Q: How does a nanobody grip a patch where greasy side chains lie among lysines and an arginine? The target is the nitrogen fixation protein NifU from Lactobacillales, possibly just one domain of it.

Target sequence: MRSKRLEMLYKTLIKEHSNNPSNKKSLADATGEIELFNPSCGDLIVVQFKLDGDILTEVCFEGQGCAISMASASMMSELMQGKTLNEVNNLIETFYQLVQGNEDIDTESLKDAVYLEGVSKFPTRIRCATLSWHALEQGLEEYE

Starting nanobody: EVQLVESGGGLVQAGGSLRLSCVASGIPLSELLLAWYRQPPGNERDWVATIDDGETDYADSVKGRFTVSRDNAKNTLYLQMNSLEPEDTATYYCWDFLLNIWGQGTLVTVSS

The two are predicted to dock like this:
Amino acid sequence: MRSKRLEMLYKTLIKEHSNNPSNKKSLADATGEIELFNPSCGDLIVVQFKLDGDILTEVCFEGQGCAISMASASMMSELMQGKTLNEVNNLIETFYQLVQGNEDIDTESLKDAVYLEGVSKFPTRIRCATLSWHALEQGLEEYE
Amino acid sequence: EVQLVESGGGLVQAGGSLRLSCVASGIPLSELLLAWYRQPPGNERDWVATIDDGETDYADSVKGRFTVSRDNAKNTLYLQMNSLEPEDTATYYCWDFLLNIWGQGTLVTVSS
């Protein structure tokens, strides 16, 4: 935890992801798609995904919003590529705990998304951070 | 280069007041998400206060005594500290969440 916090002190990844997001594109032949809107910040996100069995083979998003929502979507989309649905569900739950300030979590599994840990100190921004993760979760629940 | 520089710390008697400043350079203050932290001697950094779009939040230990504010024209974040207690003795830092940058800190010592 301490060495990871020191690494966070030397990086500006939130701004990099918001300005140059990964996987911000339309996905042809998507298995599912979900659109969510956060009226508090005016964030709009559309998450698209492909499933092959229980493997989430591709995750992409479109939309617009604050730096936090865009950075979080970029980080989530990178993390979830190629994961099993069980892994995806576990990562989503771990991320929700991170942004709510839970200290007893597996931060290594979250990769770049760990840098959103500090959002717990800006409660009005937690919804921005979780929007894309919630969209993916809701989309997967609706897909059979 | 984006920098945060704190000032205004010093020695003060219990019950006294201080106002800390955090001046941002290289970026407009409106593009930052800022918080105050403090590090008591021999301890880890603790969150103190956050301001975002006029919404403020405070650690329980400082509620009612500390007020965070900002002046965009001066590119400066403030922490008004009233009714200071010896437990408030710490190095105070400002921090930007979006860039994950810290200032160098300013020492506040509260004597009994």

A: It has to cover nonpolar surface while accommodating the charges nearby. Initially, the binder's CDR3 loop meets a largely helical surface, CDR1 and CDR2 reach the target's Phe122 and Arg125, and framework Trp47 rests on the target's Lys121. Numbering runs sequentially along each chain, with no antibody scheme. All structures and outcomes here come from a prediction model, and real binding may differ.

Q: The starting design is the baseline. Its CDR3 residue Phe97 sits against the target's Ile14, Ile68, Leu116, Gly118, Val119 and Phe122. What does F97W do to binding?

A: Predicted binding decreases sharply, and no reliable complex emerges. The larger indole ring probably overfills this hydrophobic pocket.

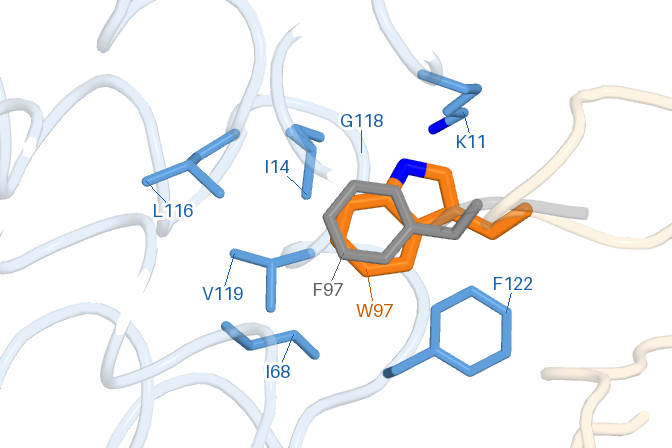
F97W near the target's Ile14, Ile68, Val119 and Phe122, with the old side chain gray, the new one orange and target residues blue. Throughout, dashed lines are the polar contacts of just the one model drawn; the discussion ignores those that don't recur across predictions.

Q: Next door, the binder's Leu98 lies against the target's Lys15 and Ile68. Would L98W be a step backward?

A: Yes, predicted binding worsens greatly. The model cannot place the binder with confidence, perhaps because tryptophan is too bulky for the space leucine occupies.

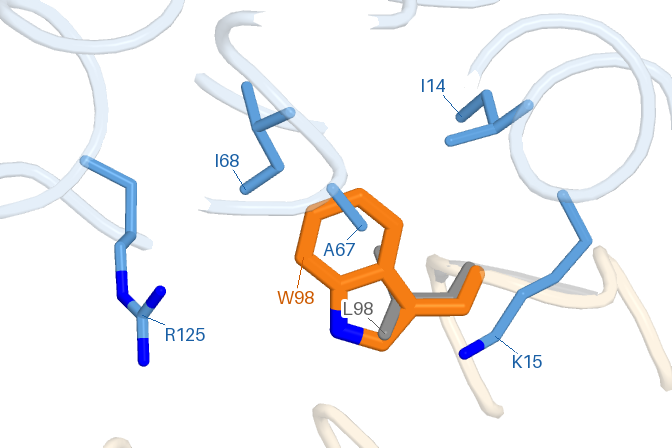
L98W laid onto the baseline pose, near the target's Ile14, Lys15, Ala67 and Ile68.

Q: Does L98E, putting an acid at that same contact with Lys15 and Ile68, weaken binding?

A: Yes, in the model it does. Glu98 only grazes the target's Ile14, Lys15, Ala67 and Ile68, and the binder's Trp95 loses its packing on the target's Gly118. No salt bridge to Lys15 appears, so nonpolar contact seems to be given up for little return.

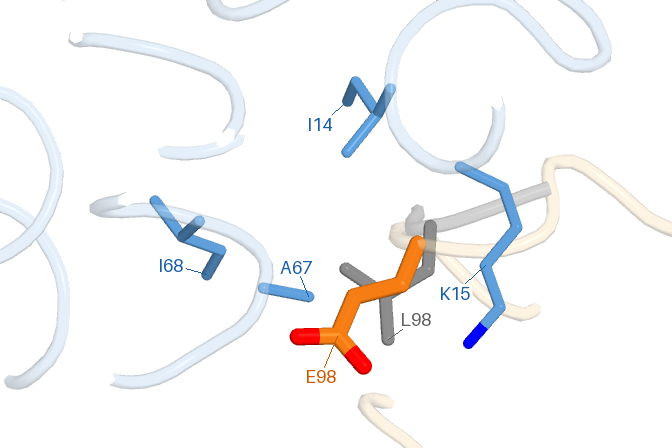
L98E beside the target's Ile14, Lys15, Ala67 and Ile68.

Q: Back at the binder's Phe97, in the pocket around the target's Ile14 and Val119, is F97Y a gain or a loss?

A: A large predicted loss, with no dependable binding arrangement. Tyrosine adds only a hydroxyl, but that lengthens the side chain and may force a polar group into greasy surroundings.

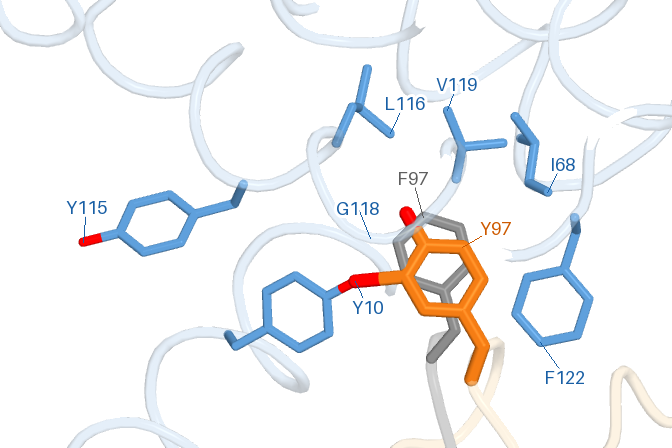
F97Y among the target's Ile68, Leu116, Val119 and Phe122.

Q: The binder's Leu34, in CDR1, just brushes the target's Phe122. Is binding gained or reduced with L34Y?

A: Greatly reduced, by prediction, and the binder's placement becomes uncertain. So faint a contact doesn't explain that. Tyrosine might disturb the nanobody's own packing.

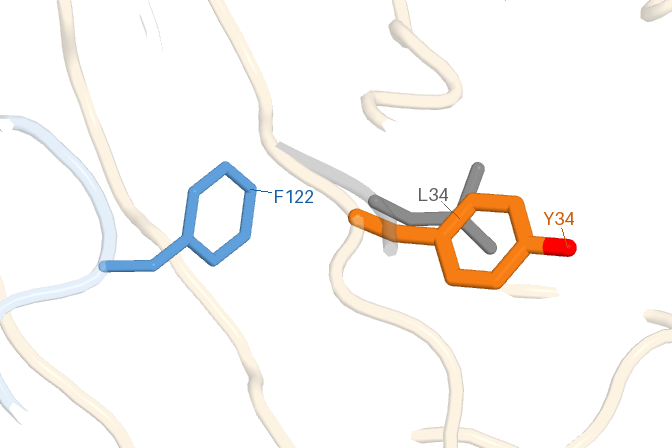
L34Y laid onto the baseline pose, near the target's Phe122.

Q: The binder's Trp95, in CDR3, covers the target's Gly118 and Phe122. What happens in the W95L variant?

A: Binding is expected to drop steeply, and no convincing complex forms. Glycine leaves room for a broad ring to lie close, and leucine probably cannot span both that space and Phe122.

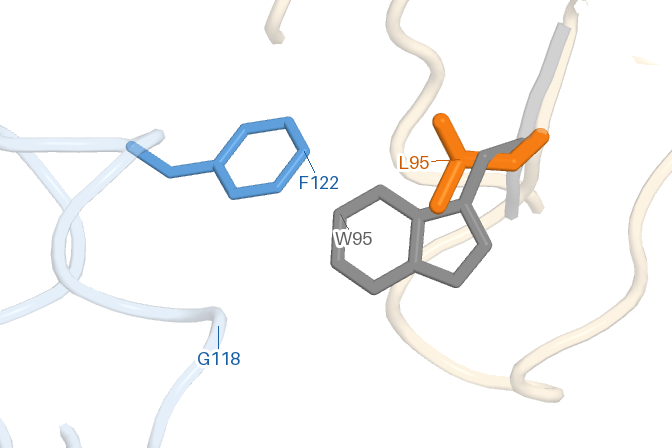
W95L laid onto the baseline pose, near the target's Gly118 and Phe122.

Q: Suppose I introduce A35S in CDR1, where the binder's alanine hardly reaches the target's Phe122. What happens to binding?

A: Computed binding decreases heavily, leaving no trustworthy pose. The contacts offer little explanation, though a hydroxyl could be unwelcome in a tightly packed nonpolar spot.

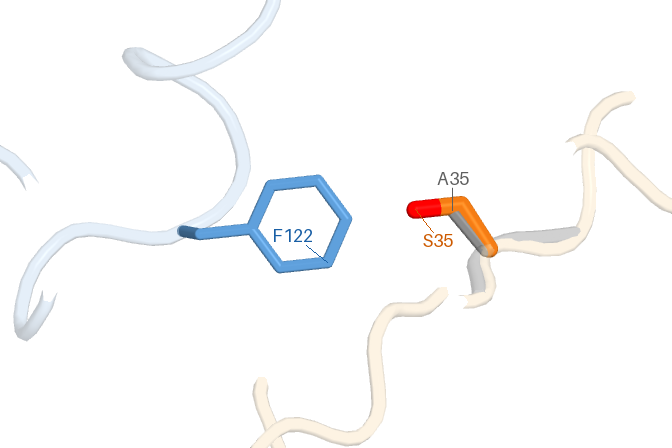
A35S laid onto the baseline pose, near the target's Phe122.

Q: The binder's Asn100, in CDR3, skims the target's Tyr10 and Lys11. Would N100D be a step backward?

A: Yes, a long one in the prediction, with the docking left unresolved. A nearby lysine does not guarantee that an acid helps. These light contacts leave the cause unclear.

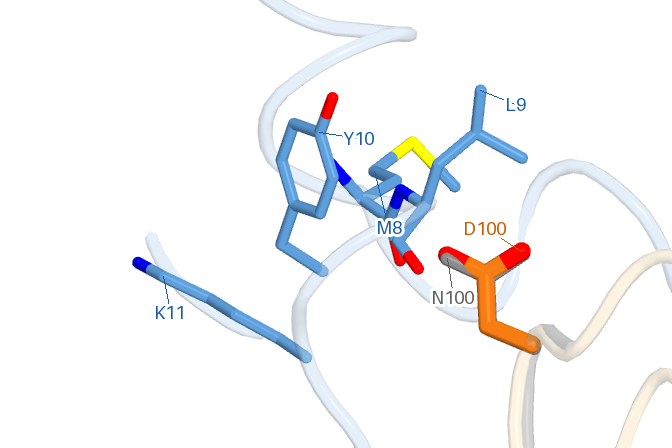
N100D laid onto the baseline pose, near the target's Tyr10 and Lys11.

Q: In CDR1, the binder's Leu33 rests on the target's Phe122 and Arg125. Does L33K weaken binding?

A: Yes, predicted binding is far weaker, and the model settles on no clear complex. Lysine likely spoils a nonpolar contact while bringing positive charge close to Arg125.

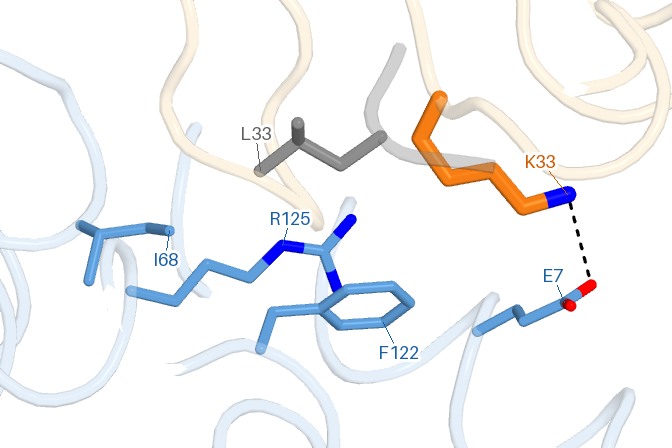
L33K near the target's Ile68, Phe122 and Arg125.

Q: Returning to the binder's Trp95, over the target's Gly118 and Phe122, is W95P a gain or a loss?

A: A heavy computed loss, without a credible pose. Like leucine, proline removes the broad aromatic face, and it may also distort the backbone at the base of CDR3.

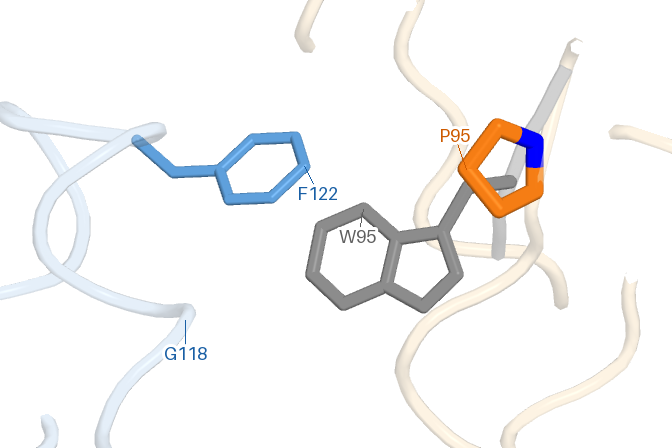
W95P laid onto the baseline pose, near the target's Gly118 and Phe122.

Q: Is binding gained or reduced with L98K, which replaces the binder's leucine against the target's Lys15 and Ile68?

A: Reduced, the model suggests. Lys98 makes only glancing contact with the target's Ile14 and Lys15, and leaves Ile68. Since both charges fare poorly here, lost hydrophobic packing is a likelier cause than repulsion alone.

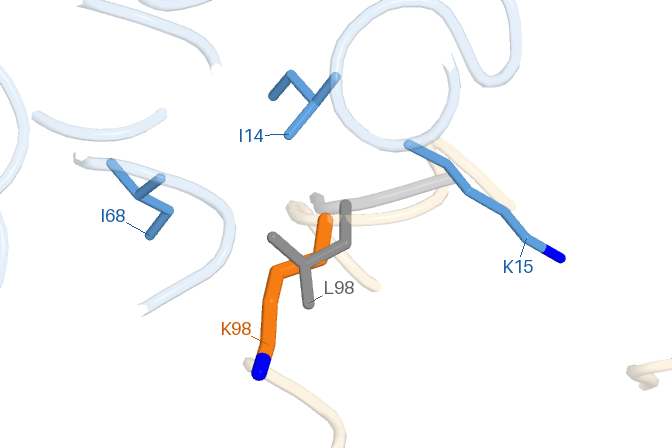
L98K beside the target's Ile14, Lys15 and Ile68.

Q: The binder's Asp57, in CDR2, lightly touches the target's Pro123. What happens in the D57S variant?

A: Predicted binding goes up. Ser57 still only brushes Pro123, but the binder's Thr50 now packs against the target's Lys121. Shedding the acid may let CDR2 settle more closely, though the contacts at position 57 don't show why. D57S joins the baseline.

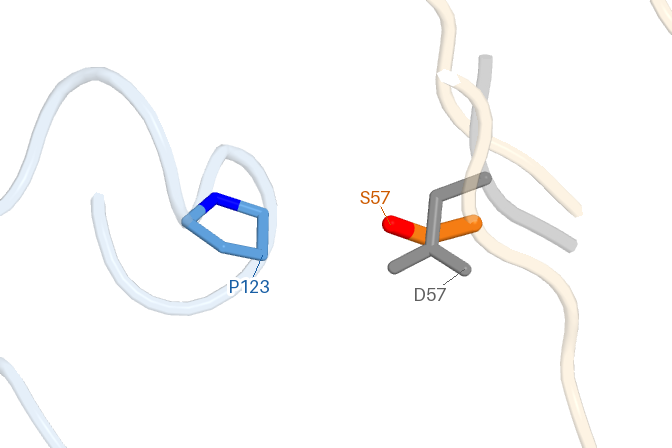
D57S next to the target's Pro123.

Q: Suppose that binder serine, at the edge of the target's Pro123, is changed again with S57R. What happens to binding?

A: Expected binding stays about the same. Arg57 packs on Pro123 and hydrogen-bonds to the backbone of the target's Ser120. However, the binder's Thr50, Asp52 and Glu55 lose their packing on the target's Lys121, Arg125 and Thr124, respectively. Gains and losses seem to cancel, and the baseline keeps serine.

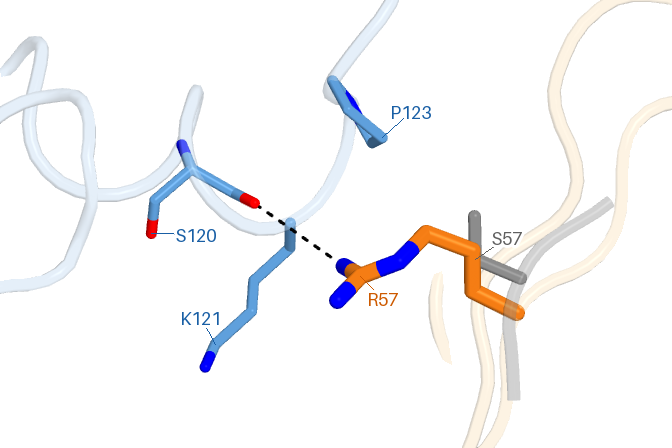
S57R near the target's Ser120, Lys121 and Pro123.

Q: The binder's Phe97 still touches the target's Ile14, Ile68, Leu116, Gly118, Val119 and Phe122. Would F97L be a step backward?

A: No, a predicted step forward. Leu97 keeps Ile14, Gly118, Val119 and Phe122 while giving up Ile68 and Leu116, and the binder's Leu98 gains the target's Ala67. A smaller hydrophobic residue probably lets the loop seat better, consistent with the results for tryptophan and tyrosine. F97L is carried forward.

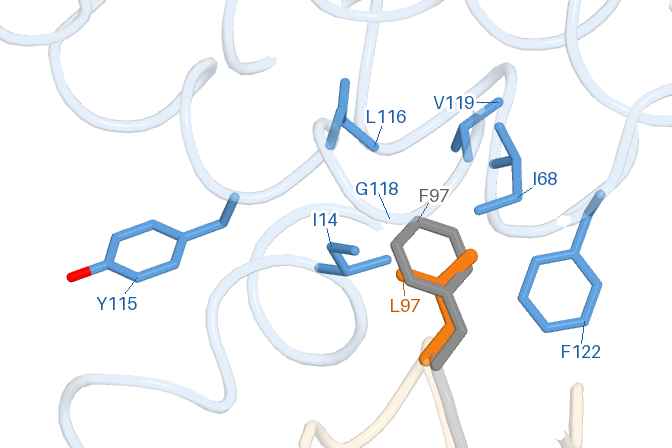
F97L among the target's Ile14, Gly118, Val119 and Phe122.

Q: In this baseline, the binder's Leu33 contacts the target's Ile68, Phe122 and Arg125. Does L33D weaken binding?

A: Yes, greatly, in the prediction. Asp33 keeps Phe122 and forms a salt bridge with Arg125, but loses Ile68, and the pose shifts. The binder's Asp52 loses its own bridge to Arg125, instead gaining contact with Phe122 and a hydrogen bond to the target's Thr124 backbone. The binder's Glu55 and Leu97 also slip off the target's Thr124 and Ile14, respectively. The new bridge apparently just displaces the old one, at the cost of nonpolar packing.

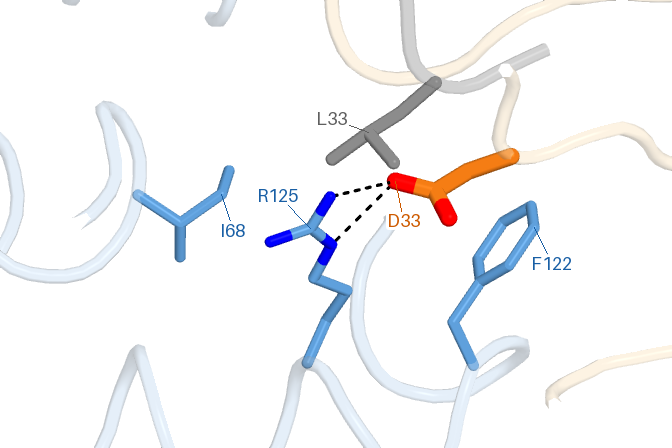
L33D near the target's Ile68, Phe122 and Arg125.

Q: Which design comes out best overall?

A: D57S+F97L, which is predicted to bind far better than the start and has a confidently modelled interface.

Final sequence: EVQLVESGGGLVQAGGSLRLSCVASGIPLSELLLAWYRQPPGNERDWVATIDDGETSYADSVKGRFTVSRDNAKNTLYLQMNSLEPEDTATYYCWDLLLNIWGQGTLVTVSS

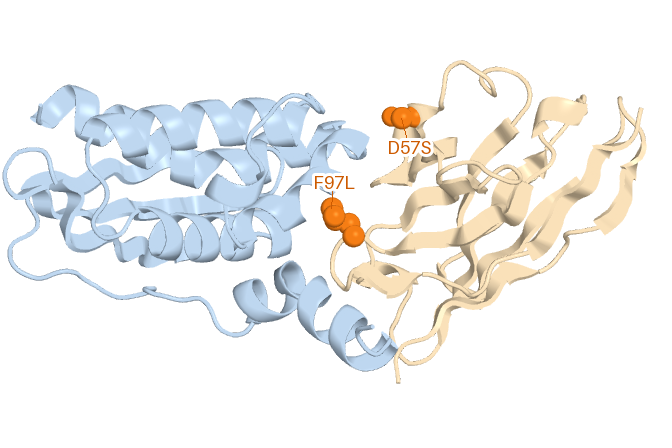
The final complex, with the target pale blue, the binder pale orange and the changed side chains, D57S+F97L, as orange spheres.

Q: What does this target want from a binder?

A: The predictions favor closely fitted hydrophobic residues around the target's Phe122 and Ile68. On the binder, that means a broad aromatic Trp95, a compact Leu97 toward the target's Ile14 and Val119, and uncharged Leu33 and Leu98. Leu98 also makes a backbone hydrogen bond with the target's Lys15.

Polar contacts lie alongside. The binder's Thr50 bonds to the target's Lys121 backbone, and its Asp52 engages the target's Thr124 and Arg125, though neither position is varied here. At binder position 57, serine is favored over aspartate, and arginine adds no net benefit.

The predictions argue against extra bulk at binder positions 34, 97 and 98, a smaller residue at 95, serine at 35, and new charges at 33, 98 or 100, even where an opposite charge on the target lies close by.